The antibody covered a surface of the ADP-ribose pyrophosphatase YjhB, a NUDIX family enzyme, centred on a glycine-rich loop. Around that loop lay the adjoining strands, a second loop bearing arginine and proline, and a few short helical stretches.

Target sequence: MSVRVTGVVIEDGHVLLLDQDTGGGRSWSLPGGKVEAGETLAGALVREMREETGAEVEVGRLLYVCDHVPAGVVHITFEARRVGGVLGDVAGTDTRPIRAVAFVALADLPGLGFGERFVELARAGFPGAGSYMGEKAAIGL

Starting antibody Fv, heavy and light variable domains: VH: QVQLVQSGAEVKKPGSSVKVSCKASGGSFSNIGVSWVRQAPGQGLEWMGGIDNFFGTTNYAQKFQGRVTITADESSAYMELSSLRSEDTAVYYCATLIIDEKGEVKDYWGQGTLVTVSS VL: DIQMTQSPSTLSASVGDRVTITCRASQNIFNYLAWYQQKPGKAPNLLIYKASNLQTGVPSRFSGSGSGTEFTLTISSLQPDDLATYYCQQRLSQYTFGQGTKVEVK

Structure prediction before any mutation:
Amino acid sequence: MSVRVTGVVIEDGHVLLLDQDTGGGRSWSLPGGKVEAGETLAGALVREMREETGAEVEVGRLLYVCDHVPAGVVHITFEARRVGGVLGDVAGTDTRPIRAVAFVALADLPGLGFGERFVELARAGFPGAGSYMGEKAAIGL
Amino acid sequence: QVQLVQSGAEVKKPGSSVKVSCKASGGSFSNIGVSWVRQAPGQGLEWMGGIDNFFGTTNYAQKFQGRVTITADESSAYMELSSLRSEDTAVYYCATLIIDEKGEVKDYWGQGTLVTVSS
Amino acid sequence: DIQMTQSPSTLSASVGDRVTITCRASQNIFNYLAWYQQKPGKAPNLLIYKASNLQTGVPSRFSGSGSGTEFTLTISSLQPDDLATYYCQQRLSQYTFGQGTKVEVK
Repeated sequence: MSVRVTGVVIEDGHVLLLDQDTGGGRSWSLPGGKVEAGETLAGALVREMREETGAEVEVGRLLYVCDHVPAGVVHITFEARRVGGVLGDVAGTDTRPIRAVAFVALADLPGLGFGERFVELARAGFPGAGSYMGEKAAIGL
Repeated sequence: QVQLVQSGAEVKKPGSSVKVSCKASGGSFSNIGVSWVRQAPGQGLEWMGGIDNFFGTTNYAQKFQGRVTITADESSAYMELSSLRSEDTAVYYCATLIIDEKGEVKDYWGQGTLVTVSS
Repeated sequence: DIQMTQSPSTLSASVGDRVTITCRASQNIFNYLAWYQQKPGKAPNLLIYKASNLQTGVPSRFSGSGSGTEFTLTISSLQPDDLATYYCQQRLSQYTFGQGTKVEVK
């Protein structure tokens, strides 16, 4: 099993998302990636946010730990806060070019393939932060 | 360079399931997504679904929702189609698309796996 | 799912002809459209990515245009090697294909 970290950055009811042609059929997602050898979870998230979005972030609280069994992944979601960087400034760091980096209104997420549950959790301030939540789909991701 | 090698042809009875594998050589599925595409005899290409280990997502075409399960590990991807019917007779492909840092695109397709569904 | 409609379904043309194939999306897909060529008994090959970006090694007689919901693949002067079936594919979400256009010799 591999570990994947993702970051939730919310500003004024909008969440930072990444649109990328991944080959798997879904384009919009939370920014993040696999934890590499020698990295902490927070270190990996800071690196992935810089590489994928151009944002410099501070990692906040752990939100949820989930399984994604079809891919053999432990999925770990953190809250993060933007402290610098230039969104979209991601020259040459990823094997899959990013088509867009944008803040998207929470209400628009279901139209991009996110479950309504994720919107509910976000609007409620991510209750039970720090919890294991079972399957990734259970939190609408 | 990546090469996708699929499991061999299968003959199946209606109502059964089939699982087709796709092995990557010269790369891994941990950093790429893979799609499954089928083509019935004399028909067009039909996207079935895909998996993306990079974002941890699995996606299915509405037509196959509930019958298809796509999984992957580091070196292989798998597509399982259940409740087979004669209309599922087709060549099944795995495919990926790799875009380098300069934006140059390269597609990779498996050789195809013929699945025949007959009584 | 986003529906992709190609026309025509079959096209008869002579070597040297200008060939035009169109593809319409049921919703805005921006420029996230790919074109593929498939010869009998073979897997498809990518020709064009992001509506107009020609794949390395594809002859310059192939071109793509369009954005939003309407897209065109053009072969400026048909060659014998171009006799194949052509598919558009939207790559915005759940990568649906058009039904294909078979190009035949007149």

All structures and effects on binding described here came from computation rather than measurement. Numbering runs sequentially along each chain and follows no antibody scheme. Antibody residues are always marked heavy or light, and unmarked residues belong to the target.

In the starting design, the loop from Asp21 to Ser27 was held by both chains. Light Arg91 formed a salt bridge with Asp21, which also accepted hydrogen bonds from light Tyr49 and light Tyr95. Heavy Gly33, heavy Ser35 and heavy Asn59 bonded to the loop's backbone, while heavy CDR-H2 extended toward Arg4, His68, Ala71 and Lys136.

The first variant had tryptophan in place of heavy Thr57, in CDR-H2, and was predicted to bind worse than the starting design. The threonine had only grazed Arg26, His68 and Lys136. The indole lay against Arg26 and Ser29, and heavy Phe55 gained contact with Arg96. These added contacts did not explain the loss, though a large ring may have been hard to fit on this polar patch.

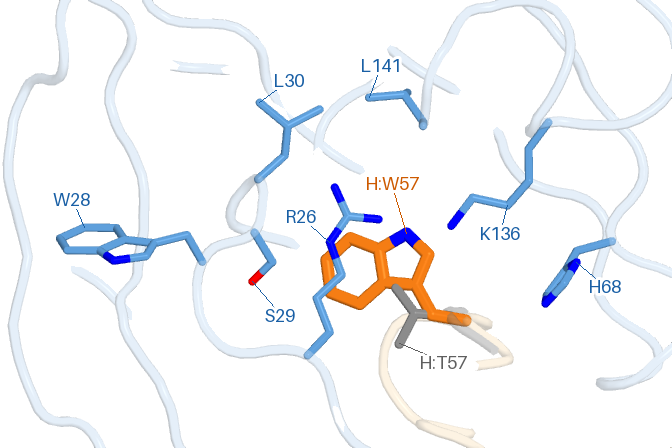
Tryptophan in place of heavy Thr57, near Arg26, Ser29, His68 and Lys136, with the old side chain gray, the new one orange and target residues blue. Here and below, any dashes link polar atoms that lie close in one sampled model; the text goes by what most predictions agree on, which may be fewer bonds.

With phenylalanine in place of light Tyr32, in CDR-L1, predicted affinity was lower than at the start. Both rings rested against Arg99, so the contacts offered no explanation. The mutation removed only a hydroxyl, which suggests that a polar tip was useful there.

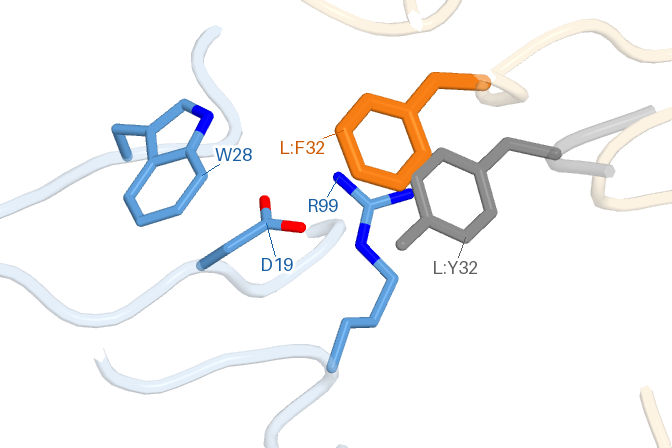
Phenylalanine in place of light Tyr32, with Asp19, Trp28 and Arg99.

Serine in place of light Arg91, in CDR-L3, scored below the starting design. The arginine had paired with Asp21 and made a hydrogen bond to Arg99 involving backbone, whereas the serine had just a backbone hydrogen bond with Ser27. Light Tyr49 also lost its bond to Asp21, and light Tyr32 traded Arg99 for Asp19 and Trp28. Leaving the carboxylate of Asp21 without its positive partner was the likely cost.

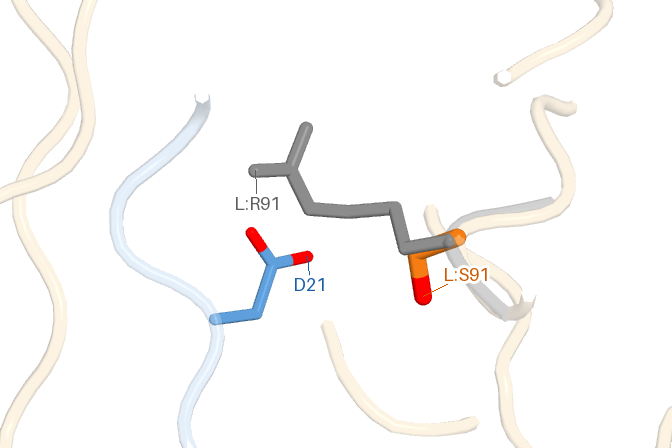
Serine in place of light Arg91, beside Asp21, with the old binder laid onto the new pose.

A variant with serine in place of heavy Ile32, in CDR-H1, was predicted to bind better and became the best design so far. The isoleucine had brushed Thr22 and Arg96, and the serine brushed only Thr22. The clearer change was in the other chain, where light Tyr32 left Arg99, settled against Asp19 and Ser27, and hydrogen-bonded to Trp28. Removing a bulky, little-used side chain may have let the antibody seat more comfortably. Light Tyr32 had moved similarly in the preceding variant, however, so that movement alone did not ensure a gain.

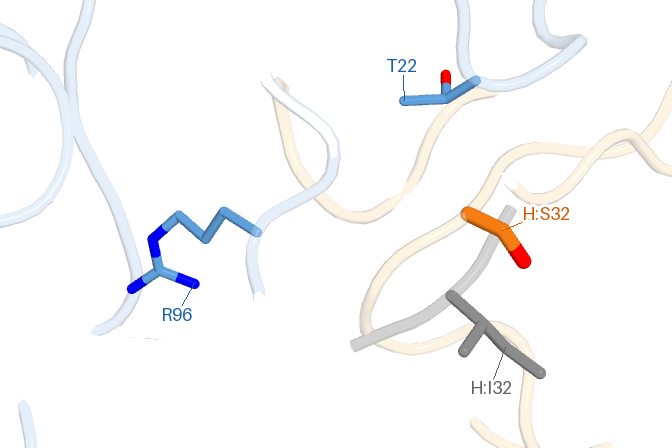
Serine in place of heavy Ile32, with Thr22 and Arg96.

Threonine in place of heavy Asn53, together with asparagine in place of heavy Phe55, gave a far lower predicted affinity than the best design so far. The threonine exchanged a faint contact with Ala71 for a backbone hydrogen bond with Arg4. The phenylalanine had lain against Leu18, Gln20, Thr22 and Ser29, but the smaller asparagine only skimmed the target. Heavy Gly56 lost its bond with Lys136, and heavy Thr58 its bond with His68. Losing the ring plausibly loosened CDR-H2, although the two mutations were not tested separately.

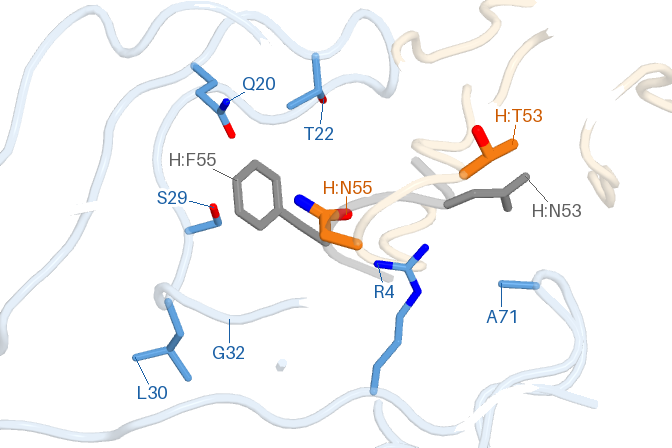
Threonine in place of heavy Asn53 and asparagine in place of heavy Phe55, with Arg4, Gln20, Thr22, Ser29 and Ala71.

Another variant combined asparagine in place of heavy Thr57 with glycine in place of light Ser93, and it scored far below the best design so far. The asparagine reached Arg26 and hydrogen-bonded to Lys136, but the bonds from heavy Gly56 to Lys136 and from heavy Thr58 to His68 disappeared. The glycine kept a faint contact with Gly25 and gave up the serine's glancing ones with Arg26, Leu112 and Gly113. Disturbed bonding in CDR-H2 or a more flexible CDR-L3 could each have been responsible.

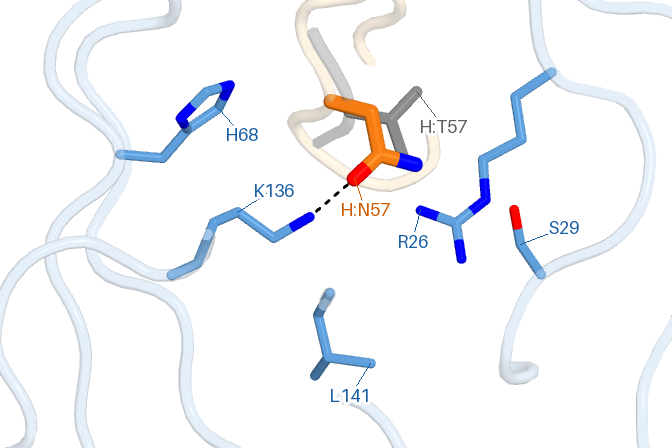
Asparagine in place of heavy Thr57, with Arg26, His68 and Lys136.

Predicted affinity was higher with proline in place of light Gln94, and this CDR-L3 mutation joined heavy Ser32 in the best design so far. The glutamine had made a backbone-to-backbone hydrogen bond with Gly25, while the proline, which has no amide hydrogen, sat loosely by Gly25, Arg26 and Gly113. Neighbouring light Tyr95 took over the Gly25 bond and added bonds to the backbones of Gly23 and Gly24, releasing that of Arg26. Glycines offer mainly backbone to a partner, and the rigid proline probably positioned the tyrosine to use it.

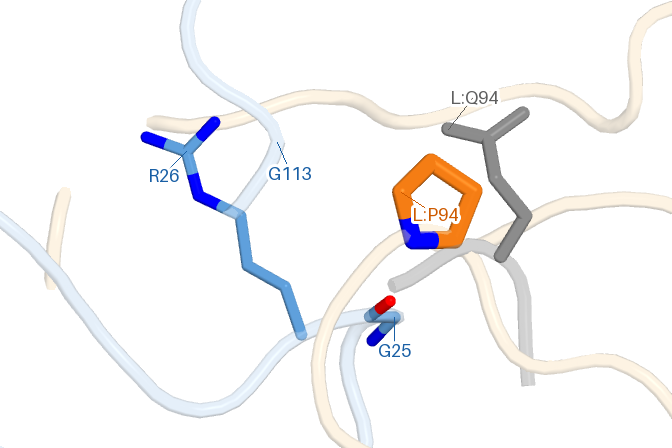
Proline in place of light Gln94, with Gly25, Arg26 and Gly113.

A variant carrying arginine in place of heavy Ser32 and leucine in place of light Ser93 was predicted to bind far worse than that design. The arginine made only fleeting contact with Thr22 and Thr95. The serine at light 93 had by then been resting on Leu112, whereas the leucine lay against Gly25 and Arg26. The whole antibody shifted, pulling heavy Trp47 off Gly25 and heavy Ile51 off Pro70 and Ala71. Added bulk at either position may have displaced it.

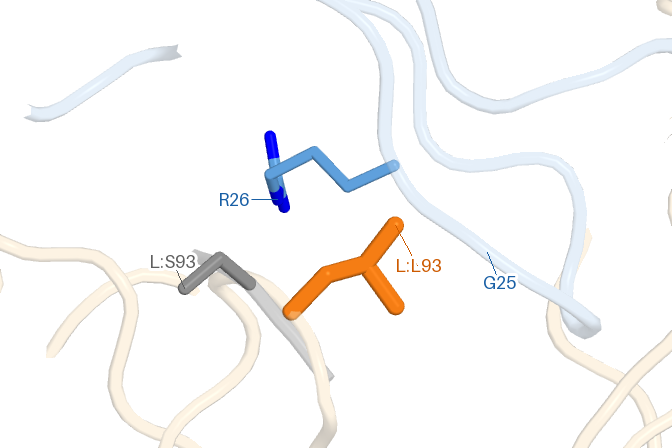
Leucine in place of light Ser93, with Gly25 and Arg26 and the old binder laid onto the new pose.

Serine in place of light Pro94 scored far below the best design so far. It restored the backbone bond with Gly25 that glutamine had made, and light Tyr95 returned to Arg26, losing its hydrogen bonds to Gly23, Gly24 and Gly25. Two quite different polar residues thus produced the same arrangement, supporting the idea that proline helped by shaping the backbone.

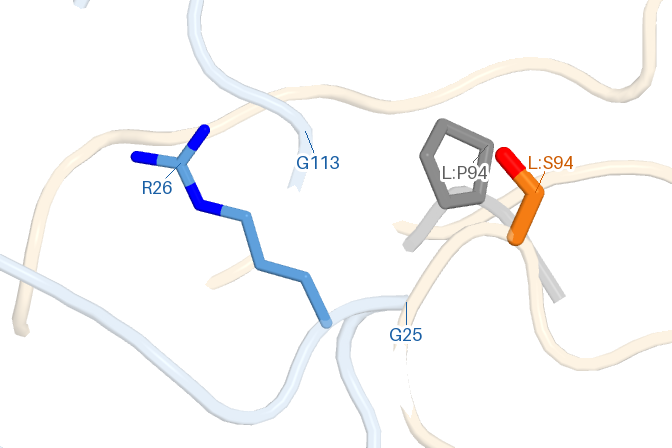
Serine in place of light Pro94, with Gly25, Arg26 and Gly113.

With arginine in place of heavy Gly56 and leucine in place of light Tyr49, a framework residue, the antibody was predicted to bind worse than the best design so far. The arginine kept the glycine's backbone bonds with His68 and Lys136, lay against Arg4, Ala71 and Val73, and bonded to the Ala71 backbone. The leucine lost the tyrosine's hydrogen bond to Asp21 and found no lasting contact. That loss, or the extra positive charge beside Arg4, may have outweighed the new contacts.

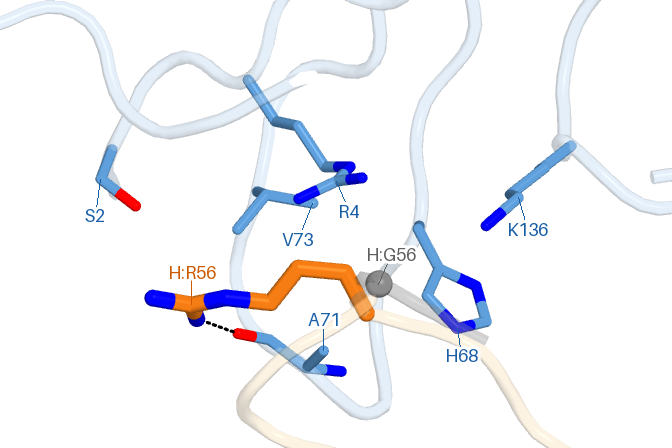
Arginine in place of heavy Gly56, with Arg4, His68, Ala71, Val73 and Lys136.

Serine in place of light Arg91 was tried again, now alongside heavy Ser32 and light Pro94, and predicted affinity was far lower than for the best design so far. The backbone bond with Ser27 survived, but the salt bridge with Asp21 did not. Heavy Asn59 also let go of Gly24 and Gly25, and light Leu92 lost its bond with Ser27. The charge pair appeared to steady the grip on the whole loop.

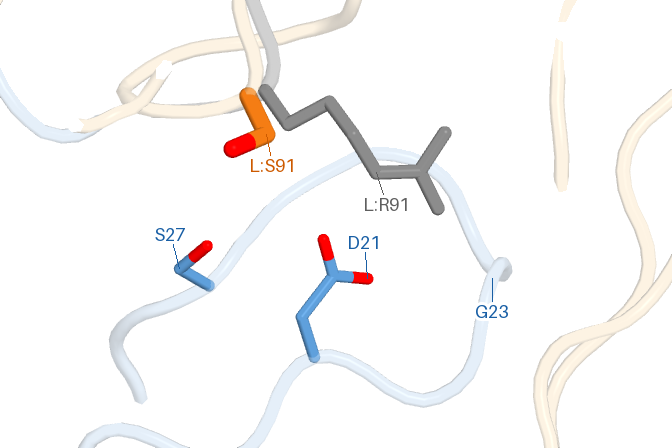
Serine in place of light Arg91, with Asp21, Gly23 and Ser27.

Isoleucine in place of heavy Ser35, paired with valine in place of heavy Thr58, was predicted to bind far worse than the best design so far. The serine had hydrogen-bonded to the Gly23 backbone, and the threonine to His68. Their replacements made only nonpolar contact, the isoleucine with Gly24 and the valine with His68 and Pro70, and light Tyr95 lost its bond to Gly23. Each mutation removed a hydroxyl, probably leaving polar target groups covered but unpaired, though their shares of the loss were unknown.

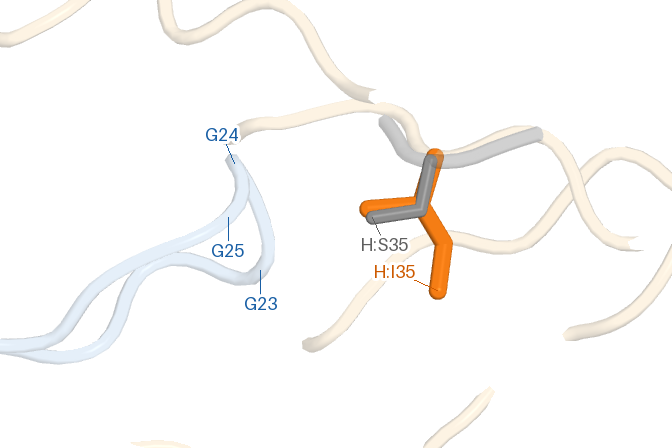
Isoleucine in place of heavy Ser35, with Gly23, Gly24 and Gly25.

The variant with aspartate in place of light Leu92, in CDR-L3, scored far below the best design so far. The leucine had rested against Leu112 and shared a backbone hydrogen bond with Ser27. The aspartate did neither and only grazed Arg26, forming no salt bridge. Light Tyr32 came away from Asp19, and heavy Thr58 from His68. A carboxylate was presumably a poor substitute beside a hydrophobic side chain.

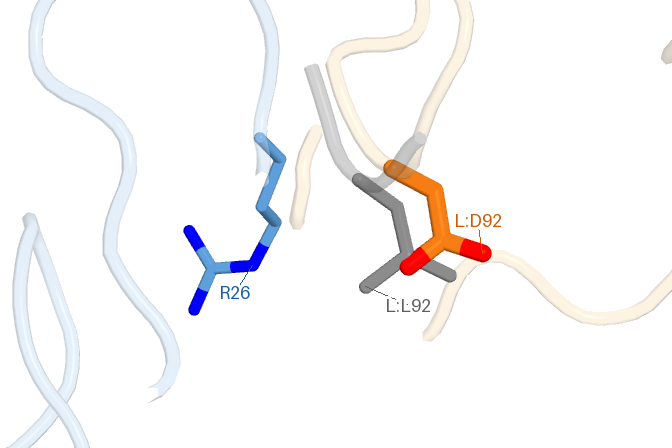
Aspartate in place of light Leu92, near Arg26, with the old binder laid onto the new pose.

Leucine in place of heavy Asn53 and histidine in place of heavy Phe55 together gave a higher predicted affinity, and both were carried forward. The leucine made firm contact with Ala71, which the asparagine had hardly reached. The histidine gave up the phenylalanine's nonpolar contacts with Leu18, Gln20 and Thr22 but stayed against Ser29, bonded to the Gln20 backbone and made a backbone bond with Arg4. Heavy Leu97 gained contact with Asp21. Unlike the earlier threonine and asparagine, this pair offered a hydrophobic partner for Ala71 and kept a ring, now a polar one. Either feature could have produced the gain.

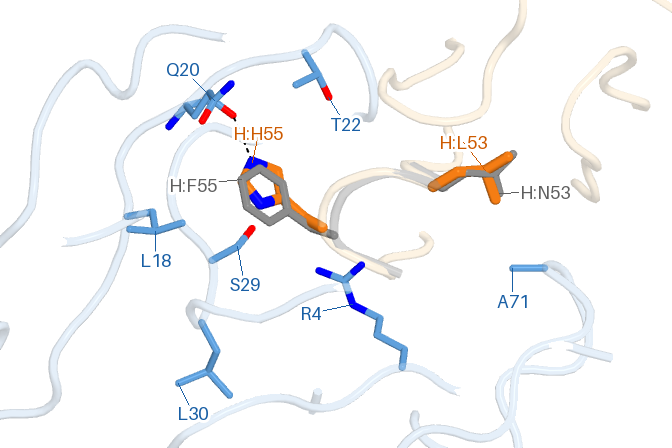
Leucine in place of heavy Asn53 and histidine in place of heavy Phe55, with Arg4, Gln20, Ser29 and Ala71.

Tryptophan in place of heavy Thr57, retried in this new setting, was predicted to bind far worse than the best design so far. Where the threonine had made only glancing contacts, the indole pressed against Arg26, Trp28, Ser29 and Lys136. Meanwhile hydrogen bonds were lost between heavy His55 and Gln20, heavy Gly33 and Thr22, and heavy Asn31 and Arg96. The ring seemed to gain its contacts by displacing its neighbours.

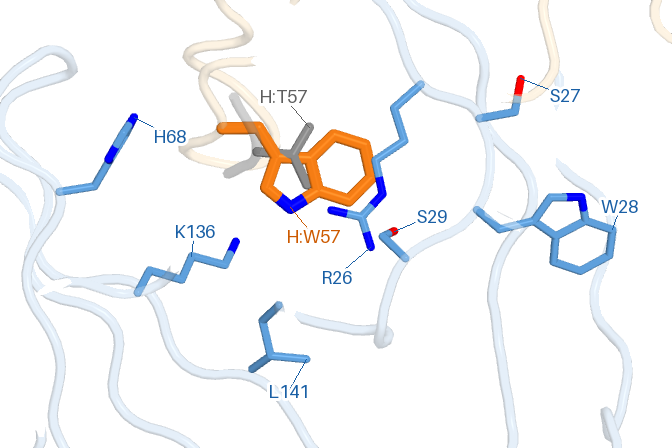
Tryptophan in place of heavy Thr57, with Arg26, Trp28, Ser29 and Lys136.

Threonine in place of heavy Ala95, at the base of CDR-H3, left predicted affinity about the same and was not kept. Both residues were only marginally in touch with Gly23, so the larger side chain had little to engage.

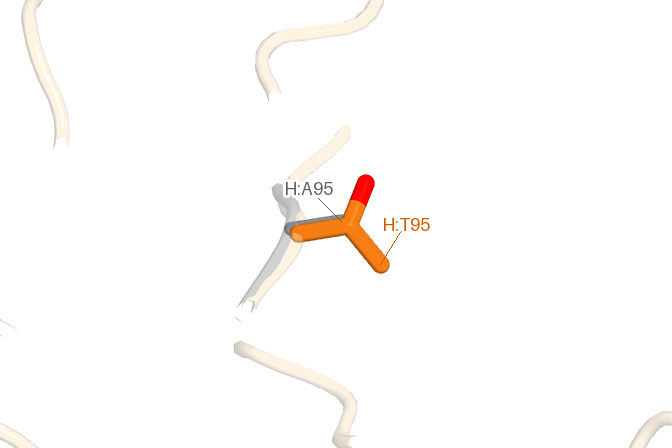
Threonine in place of heavy Ala95, with no target residue close enough to be drawn.

The best design overall carried heavy Ser32, heavy Leu53, heavy His55 and light Pro94. It was predicted to bind far better than the starting design, and its interface was modelled with confidence.

Final sequence: VH: QVQLVQSGAEVKKPGSSVKVSCKASGGSFSNSGVSWVRQAPGQGLEWMGGIDLFHGTTNYAQKFQGRVTITADESSAYMELSSLRSEDTAVYYCATLIIDEKGEVKDYWGQGTLVTVSS VL: DIQMTQSPSTLSASVGDRVTITCRASQNIFNYLAWYQQKPGKAPNLLIYKASNLQTGVPSRFSGSGSGTEFTLTISSLQPDDLATYYCQQRLSPYTFGQGTKVEVK

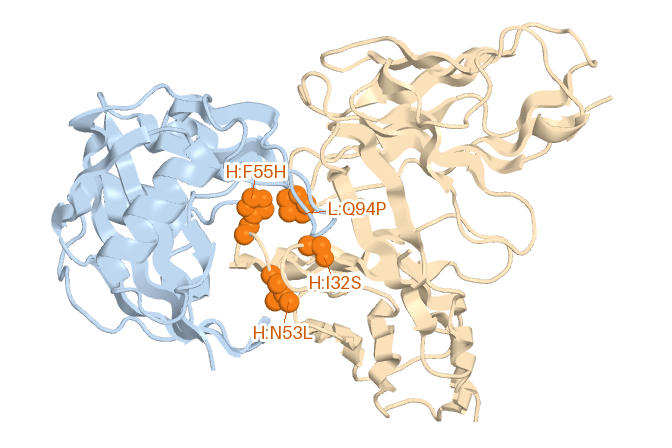
The final complex, with the target pale blue, the binder pale orange and side chains that differ from the start as orange spheres.

The predictions favored a binder that gripped the Asp21 to Ser27 loop through charge pairing and backbone hydrogen bonds. Asp21 called for the positive charge of light Arg91, supported by the hydroxyls of light Tyr49 and light Tyr95. The glycines were held by heavy Ser35, heavy Asn59 and light Tyr95, the last apparently positioned by proline at light 94. Around this core, the predictions preferred tyrosine at light 32, leucine at light 92 against Leu112, and a small serine at heavy 32. In CDR-H2 they favored leucine at heavy 53 against Ala71, combined with a polar ring at heavy 55.

They disfavored removing the salt bridge, putting an acid at light 92, replacing light Pro94 with a flexible polar residue, or putting a bulky ring at heavy 57. Paired mutations suggested, less firmly, keeping the hydroxyls of heavy Ser35 and heavy Thr58 and leaving light Ser93 alone. Extra contact area generally did not raise predicted affinity when existing hydrogen bonds were lost along the way.